Side-chain changes in a minibinder against an Actinomyces DUF1795 protein

Target, a DUF1795 domain-containing protein from Actinomyces (possibly just one domain of it): MNESVHVILPRDWSVIYPSALPPGFIDPAGPSVRYLAAATPSTPGPDYAPNLIVVAEPLGSGEDAAEALSDSVRVMADAVPGMRVIEDVATGGRHRGERLRCGSYILDDEALTVVQVAWLDAVAGRVGLWMATFTCRTRDFGARVGEFNVIADSLEVTA

Starting binder, 63 residues: FTPEQERAIELFLKAKEIFLEKKGGKVTRSEPLEFRKKANDYFFEQAEAGKPFELEDLLDYLN

A model of the two together, with the target as the first chain:
């Protein structure tokens, strides 16, 4: 039994279903993708759509939950060549053990900003690791960060 | 990263250390995000004006 993910999206955001993605976009050996969404760009032309990817990962047998959460910053750092993790802090919020991570990397000569909210919640009825990762162009971060925070606050995992 | 982008990251980290040490205690998710937003606003304003990034100016901007 997989947990359901419920998110309240702003009007210019849409859910992306895995069947609509190009082949190979999601790594089948990677963490289970539980939710995908993207904003419609406000300007036409080549652009980077702000997006949300929610993944979940069970803990290994005997793996300590707090240690797994702390170590998961390595997954972010290794996910994209050249990723620079700039912040990894514990935050008070509605999610168990919540951490906020921020990083940046370069794609096609454009700086992108990544905001990740990581926490502990149910994965197949046991405690597991959840990560909600928002990405946008760094030049758009100021306009988009409020949305990311509101979306993250709305995110619920139910069995 | 360009030298200008590296400088921005350096100054952000210094400013964060200064302001977060003074606050202490618990933080909500919005606090570090708004702090980063304001710092990024400063960096883009300076870059668009062709001006350098300075720690003292950043700290005043964040205040």
């Amino acid at each position: 039994m997989n947990e359901s993910v419920h998110v309240i999206l702003p009007r210019d955001w849409s859910v992306i279903y895995p069947s609509a993605l190009p082949p190979g976009f999601i790594d089948p050996a990677g963490p289970s993708v539980r939710y995908l969404a993207a904003a419609t760009p406000s300007t036409p032309g080549p652009d980077y759509a702000p997006n949300l990817i929610v993944v979940a990962e069970p803990l290994g047998s005997g793996e300590d939950a707090a240690e797994a959460l702390s170590d998961s910053v390595r997954v972010m750092a290794d996910a994209v060549p050249g990723m620079r993790v700039i912040e990894d802090v514990a935050t008070g919020g509605r999610h168990r053990g919540e951490r906020l991570r921020c990083g940046s990397y370069i794609l096609d000569d454009e700086a992108l900003t990544v905001v990740q909210v990581a926490w502990l919640d149910a994965v197949a009825g046991r405690v597991g690791l959840w990560m909600a990762t928002f990405t946008c162009r760094t030049r758009d971060f100021g306009a988009r960060v409020g949305e990311f925070n509101v979306i993250a606050d709305s995110l619920e995992v139910t069995a | 990263f360009t030298p200008e982008q590296e400088r921005a990251i350096e100054l952000f980290l210094k400013a964060k250390e200064i302001f977060l040490e003074k606050k202490g205690g618990k933080v909500t998710r919005s606090e570090p995000l708004e702090f980063r937003k304001k710092a990024n606003d400063y960096f883009f304003e300076q870059a668009e004006a062709g001006k350098p990034f300075e720690l003292e100016d950043l700290l005043d901007y964040l205040n």

The site combined a stretch of target β-sheet, including R84, I86, E87, L100, C102 and V115, with the helical surface running from T138 to D153. The binder's first helix lay along the strand carrying target R84 to E87, and its second helix reached across both sheet and helical surface. All structures and binding effects here were predicted by computation and are not experimental findings. Each step was made from the best design so far, called the reference, and compared with it.

Step 1, F1M, was predicted to improve binding greatly. In the binder's N-terminal loop, F1 had rested against target R84, S104, Y105 and I106, whereas methionine kept steady contact only with S104. A flexible side chain may have suited this patch of sheet better than a rigid ring, but the contacts alone did not explain the gain. This design became the reference.

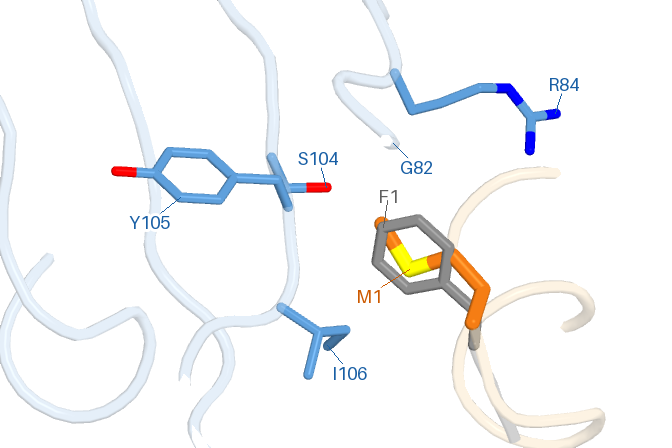
F1M near target R84, S104, Y105 and I106, with the old side chain in gray, the new one in orange and target residues in blue. Throughout, dashed lines are the polar contacts of just the one model drawn; some don't hold up in repeat predictions, and the text doesn't count them.

With R36I in step 2, predicted affinity increased. On the binder's second helix, R36 had formed a salt bridge with target E87 and lain against C102 and F141. Isoleucine gave up the salt bridge but touched all three residues, which suggested that compact hydrophobic packing was worth more here than the charge pair. Binder M1 also picked up target R84 and I106, while the first helix shed contacts with target I86 and E87. R36I was carried forward.

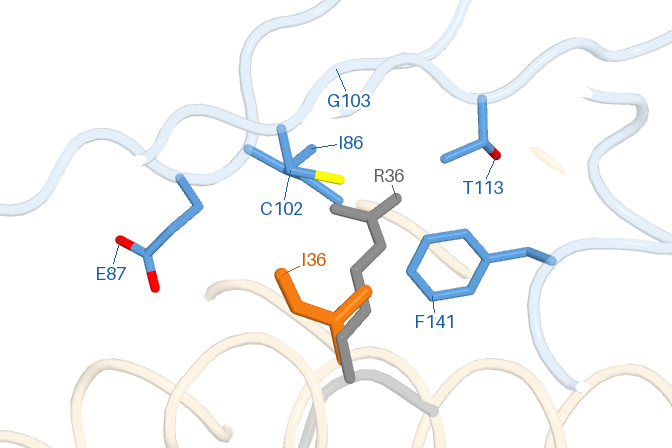
R36I with target E87, C102 and F141.

Step 3 tried K16F, and predicted affinity decreased sharply. From the binder's first helix, K16 had made a salt bridge with target E87 and a hydrogen bond to the backbone of I86. Phenylalanine touched target E87 and V89 but could make neither polar interaction, and the extra nonpolar contact apparently did not compensate. The reference kept its lysine.

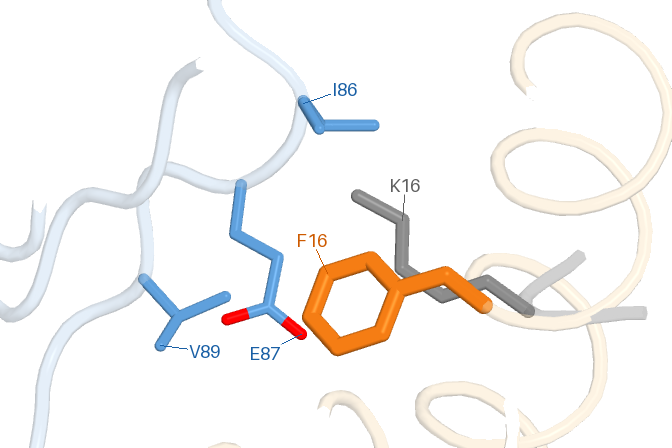
K16F beside target I86, E87 and V89.

K26N+L33V, in step 4, was predicted to impair binding severely. The binder's loop residue K26 had lain along target A90, T91 and G92, while asparagine found no lasting contact. On the second helix, L33 had sat among target L100, V115, V145 and N149, and the shorter valine reached only L100 and V145. Hydrogen bonds from binder S30 to target N149 and from binder N40 to the target T138 backbone also disappeared. Either change could have been responsible, and neither was kept.

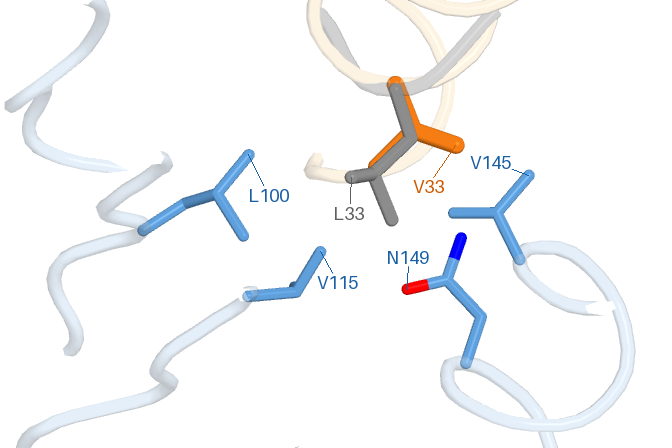
L33V with target L100, V115, V145 and N149.

In step 5, L33A+N40T brought a large decrease in predicted affinity. The binder could no longer be placed reliably on the target, so there were no new contacts to interpret. Alanine removed most of the side chain that had filled the pocket around binder L33. Threonine replaced an asparagine on the same helix that had touched target F141 and hydrogen-bonded to the T138 backbone. Both losses could have mattered, and the pair was discarded.

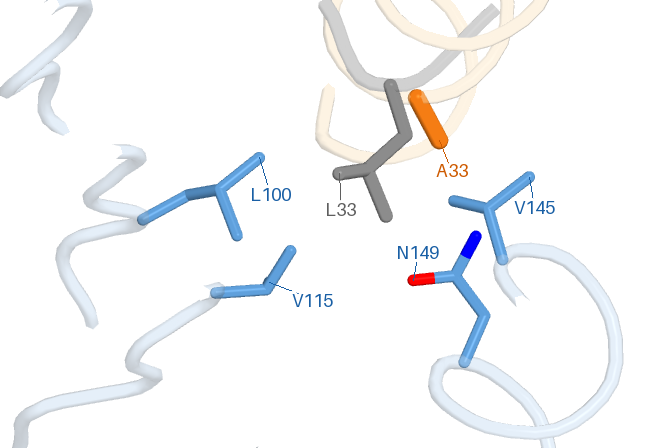
L33A shown with target L100, V115, V145 and N149.

Step 6, P32K+L33V, was predicted to impair binding strongly. Binder P32, early in the second helix, had contacted target V89 and L100, and lysine kept both while adding a salt bridge with E87. Valine at 33 held on to target V145 and N149 but lost L100 and V115. Both valine designs thus fell short of target V115, hinting at an underfilled pocket, although valine was never tried alone. The reference stayed as it was.

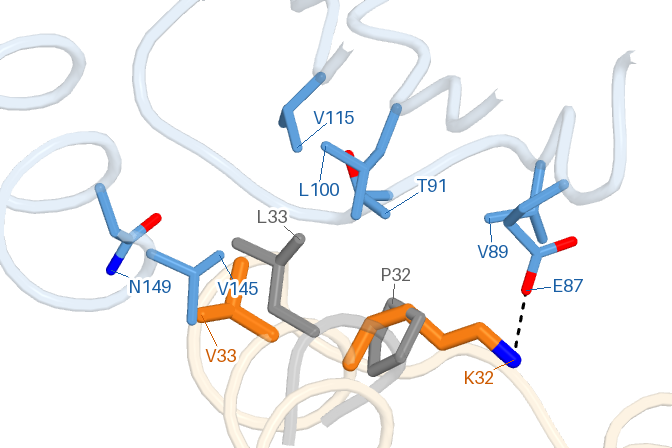
P32K+L33V with target E87, V89, L100, V115, V145 and N149.

Predicted affinity decreased steeply with L33W in step 7. Tryptophan retained all of the leucine's partners, added target V117, F148 and A152, and hydrogen-bonded to N149. Elsewhere, however, binder M1 lost target I106, and binder K26 lost target A90 and T91. The bulky ring may have shifted how the binder sat, so touching more residues need not mean fitting better. Leucine was retained.

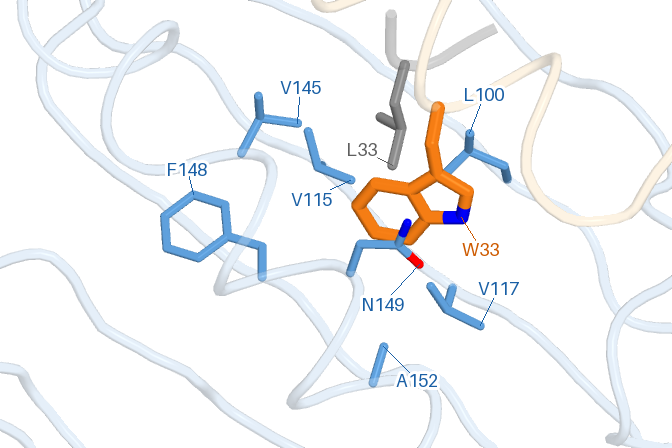
L33W among target L100, V115, V117, V145, F148, N149 and A152.

N63D, in step 8, left predicted affinity essentially unchanged. Neither asparagine nor aspartate at the binder's C-terminus made steady contact with the target, so the added negative charge had no obvious partner. Binder K26 lost its contact with target A90 at no evident cost. The change was not adopted.

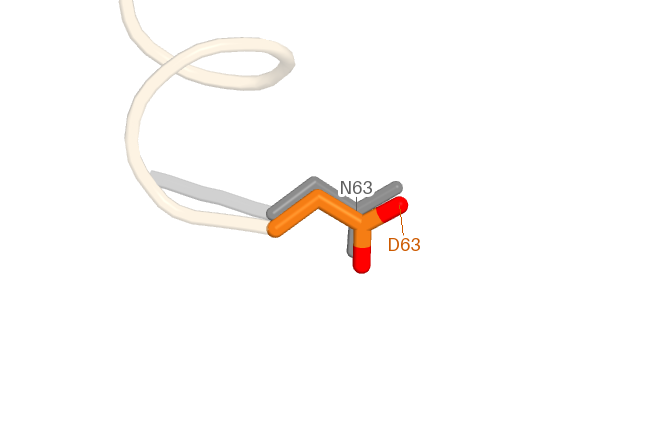
N63D, with no target residue close enough to be drawn.

Step 9, V27A, also had little effect on predicted binding. This binder loop residue formed a hydrogen bond with target G92 before and after the change. Because that bond joined backbone to backbone, it presumably did not need the larger side chain. Valine stayed in the reference.

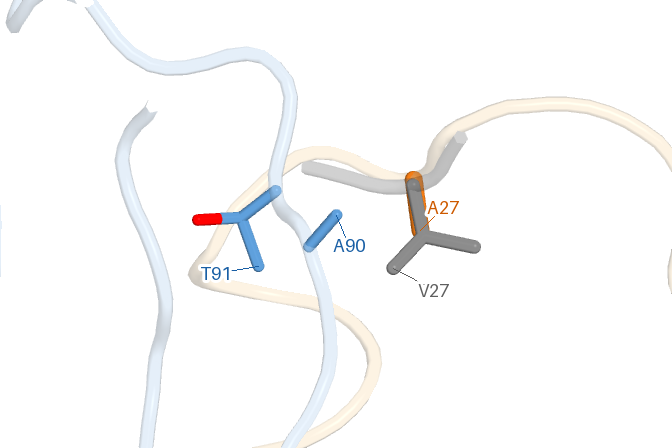
V27A near target A90 and T91.

For R29F in step 10, predicted affinity decreased drastically. Near the start of the binder's second helix, R29 had made salt bridges with target E98 and D153, hydrogen-bonded to N149 and its backbone, and lain against T91 and L100. With phenylalanine, no dependable bound arrangement emerged. The likely cause was loss of that polar network, since an uncharged ring cannot stand in for a guanidinium group between two acids. Arginine was kept.

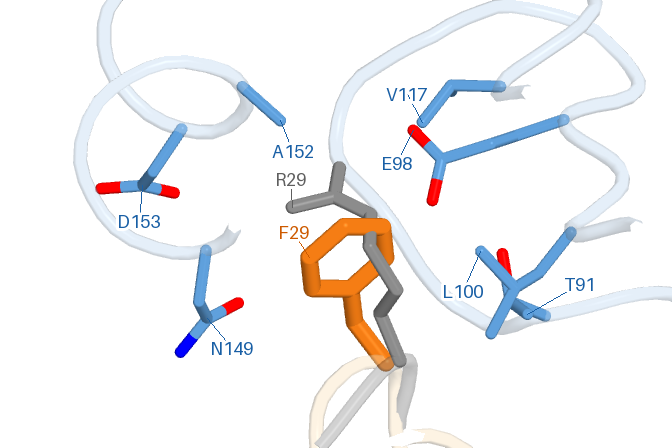
R29F with target T91, E98, L100, N149 and D153.

Step 11 combined P32T+A49K and was predicted to improve binding. Threonine at binder position 32 kept the proline's contact with target L100 and traded V89 for E87, while binder V27 took up target V89. Position 49, further along the second helix, stayed clear of the target as either alanine or lysine. Binder K26 lost target A90 and T91, and binder N40 lost its hydrogen bond to the target backbone. A small polar residue may have suited the spot beside target E87, but lysine could have helped indirectly, so neither could be credited alone. Both entered the reference.

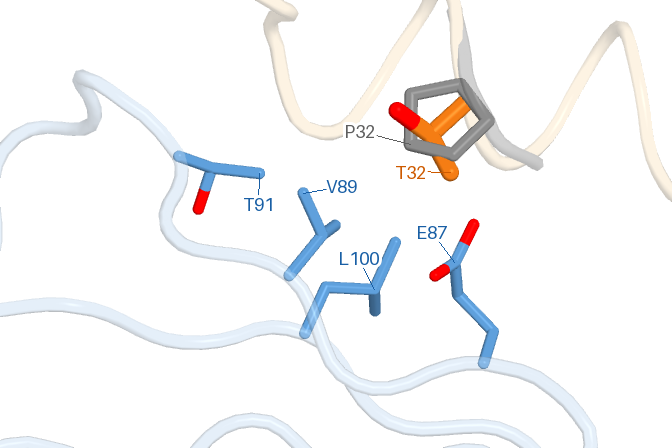
P32T with target E87, V89 and L100.

L13M made no appreciable difference to predicted affinity in step 12. Leucine and methionine on the binder's first helix each rested against target I86, suggesting that either medium-sized hydrophobic side chain could cover it. The reference kept L13.

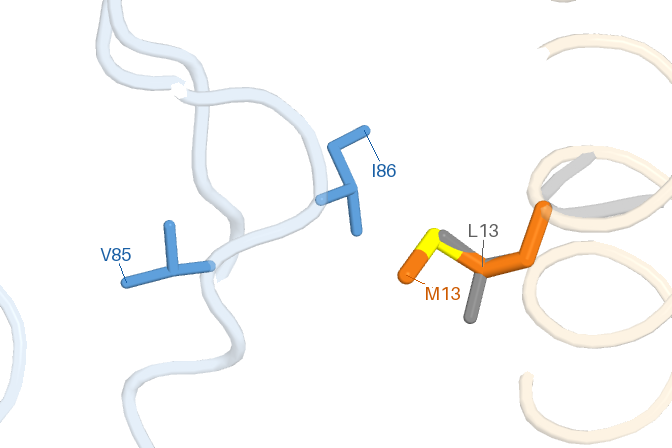
L13M beside target V85 and I86.

In step 13, L33F was predicted to impair binding substantially. Phenylalanine touched the same target residues as leucine: L100, V115, V145 and N149. Further along the helix, though, binder I36 lost target E87 and binder N40 lost target F141, as if the ring had nudged the helix out of place. Taken with the earlier variants, this suggested a pocket selective for leucine's size and shape. The change was dropped.

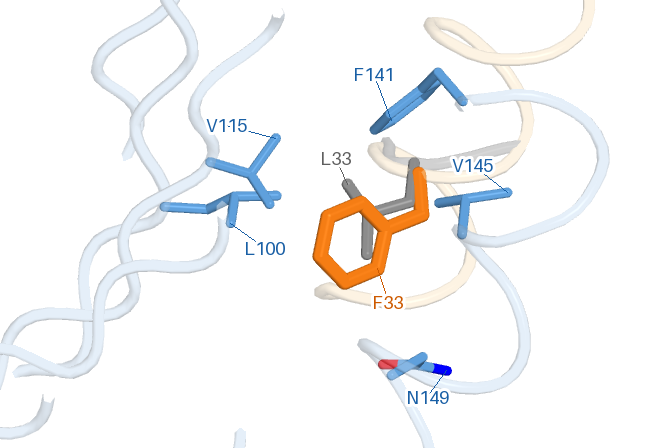
L33F among target L100, V115, F141, V145 and N149.

Step 14, K16Q, produced a large decrease in predicted affinity. Glutamine preserved the hydrogen bond to the target I86 backbone and still touched E87, but made a neutral hydrogen bond to it in place of the salt bridge. Since both glutamine and phenylalanine had fared badly here, the positive charge was probably what mattered. K16 remained.

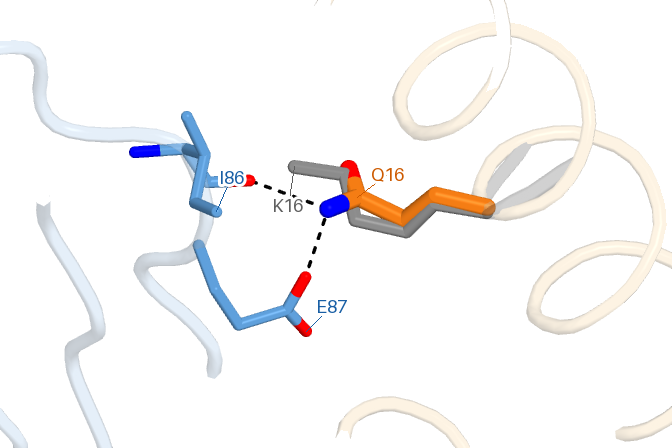
K16Q with target I86 and E87.

With F44L in step 15, predicted affinity stayed about level. On the binder's second helix, F44 had covered target T138 and R139. Leucine touched only R139, while binder N40 regained its hydrogen bond to the target T138 backbone. This end of the interface seemed not to require an aromatic ring, but without a gain the change was not carried forward.

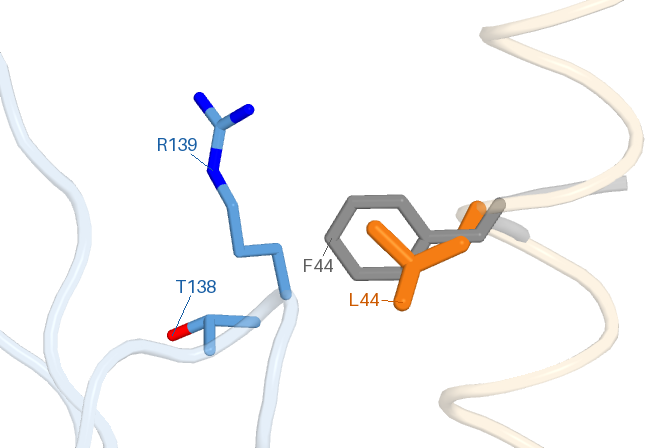
F44L near target T138 and R139.

Step 16, K37D, was predicted to impair binding. Binder K37 had lain against G142 and V145 on the target helix without forming a salt bridge. Aspartate kept target V145 and exchanged G142 for F141, which binder N40 no longer touched. Lysine's long aliphatic stem probably suited this nonpolar surface better than a short side chain ending in a carboxylate. The change was set aside.

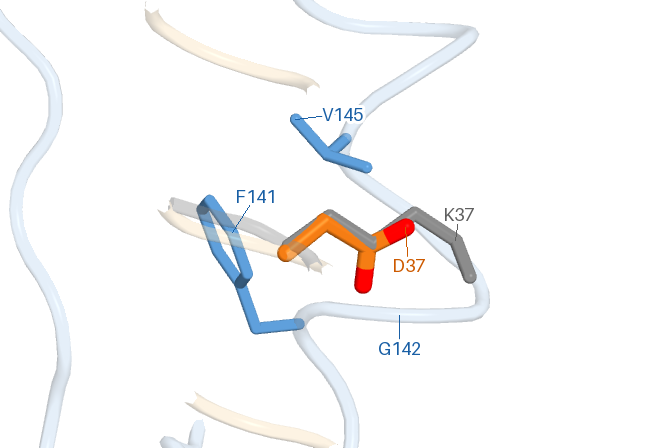
K37D with target F141, G142 and V145.

The best design overall was the reference from step 11, carrying F1M+P32T+R36I+A49K. Its interface was modelled with confidence, and it was predicted to bind far better than the starting binder.

Final sequence: MTPEQERAIELFLKAKEIFLEKKGGKVTRSETLEFIKKANDYFFEQAEKGKPFELEDLLDYLN

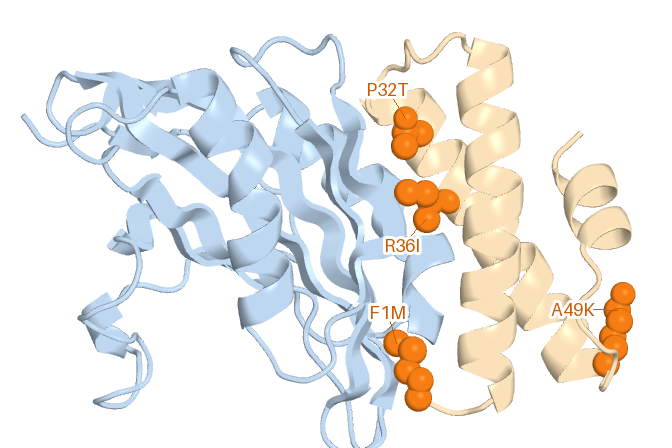
The whole final complex, with the target in pale blue, the binder in pale orange and side chains that differ from the start as orange spheres.

For this target, the predictions favored a closely fitted hydrophobic center flanked by positive charges. The center wanted leucine at binder position 33, against target L100, V115, V145 and N149, and did better with isoleucine than arginine at 36, over target C102 and F141. Around it, the models favored arginine at binder 29 for target E98 and D153, lysine at 16 for target E87, and lysine's long side chain at 37 along the target helix. Methionine was strongly preferred to phenylalanine at binder 1, while threonine at 32 was supported only together with lysine at 49. Binder positions 13, 27, 44 and 63 tolerated the one substitution tried at each.

The predictions argued against removing the charge at binder 16 or 29, placing aspartate at 37, and putting an aromatic ring at 33. Smaller residues at 33 also looked unfavorable, although they were only tried alongside other changes.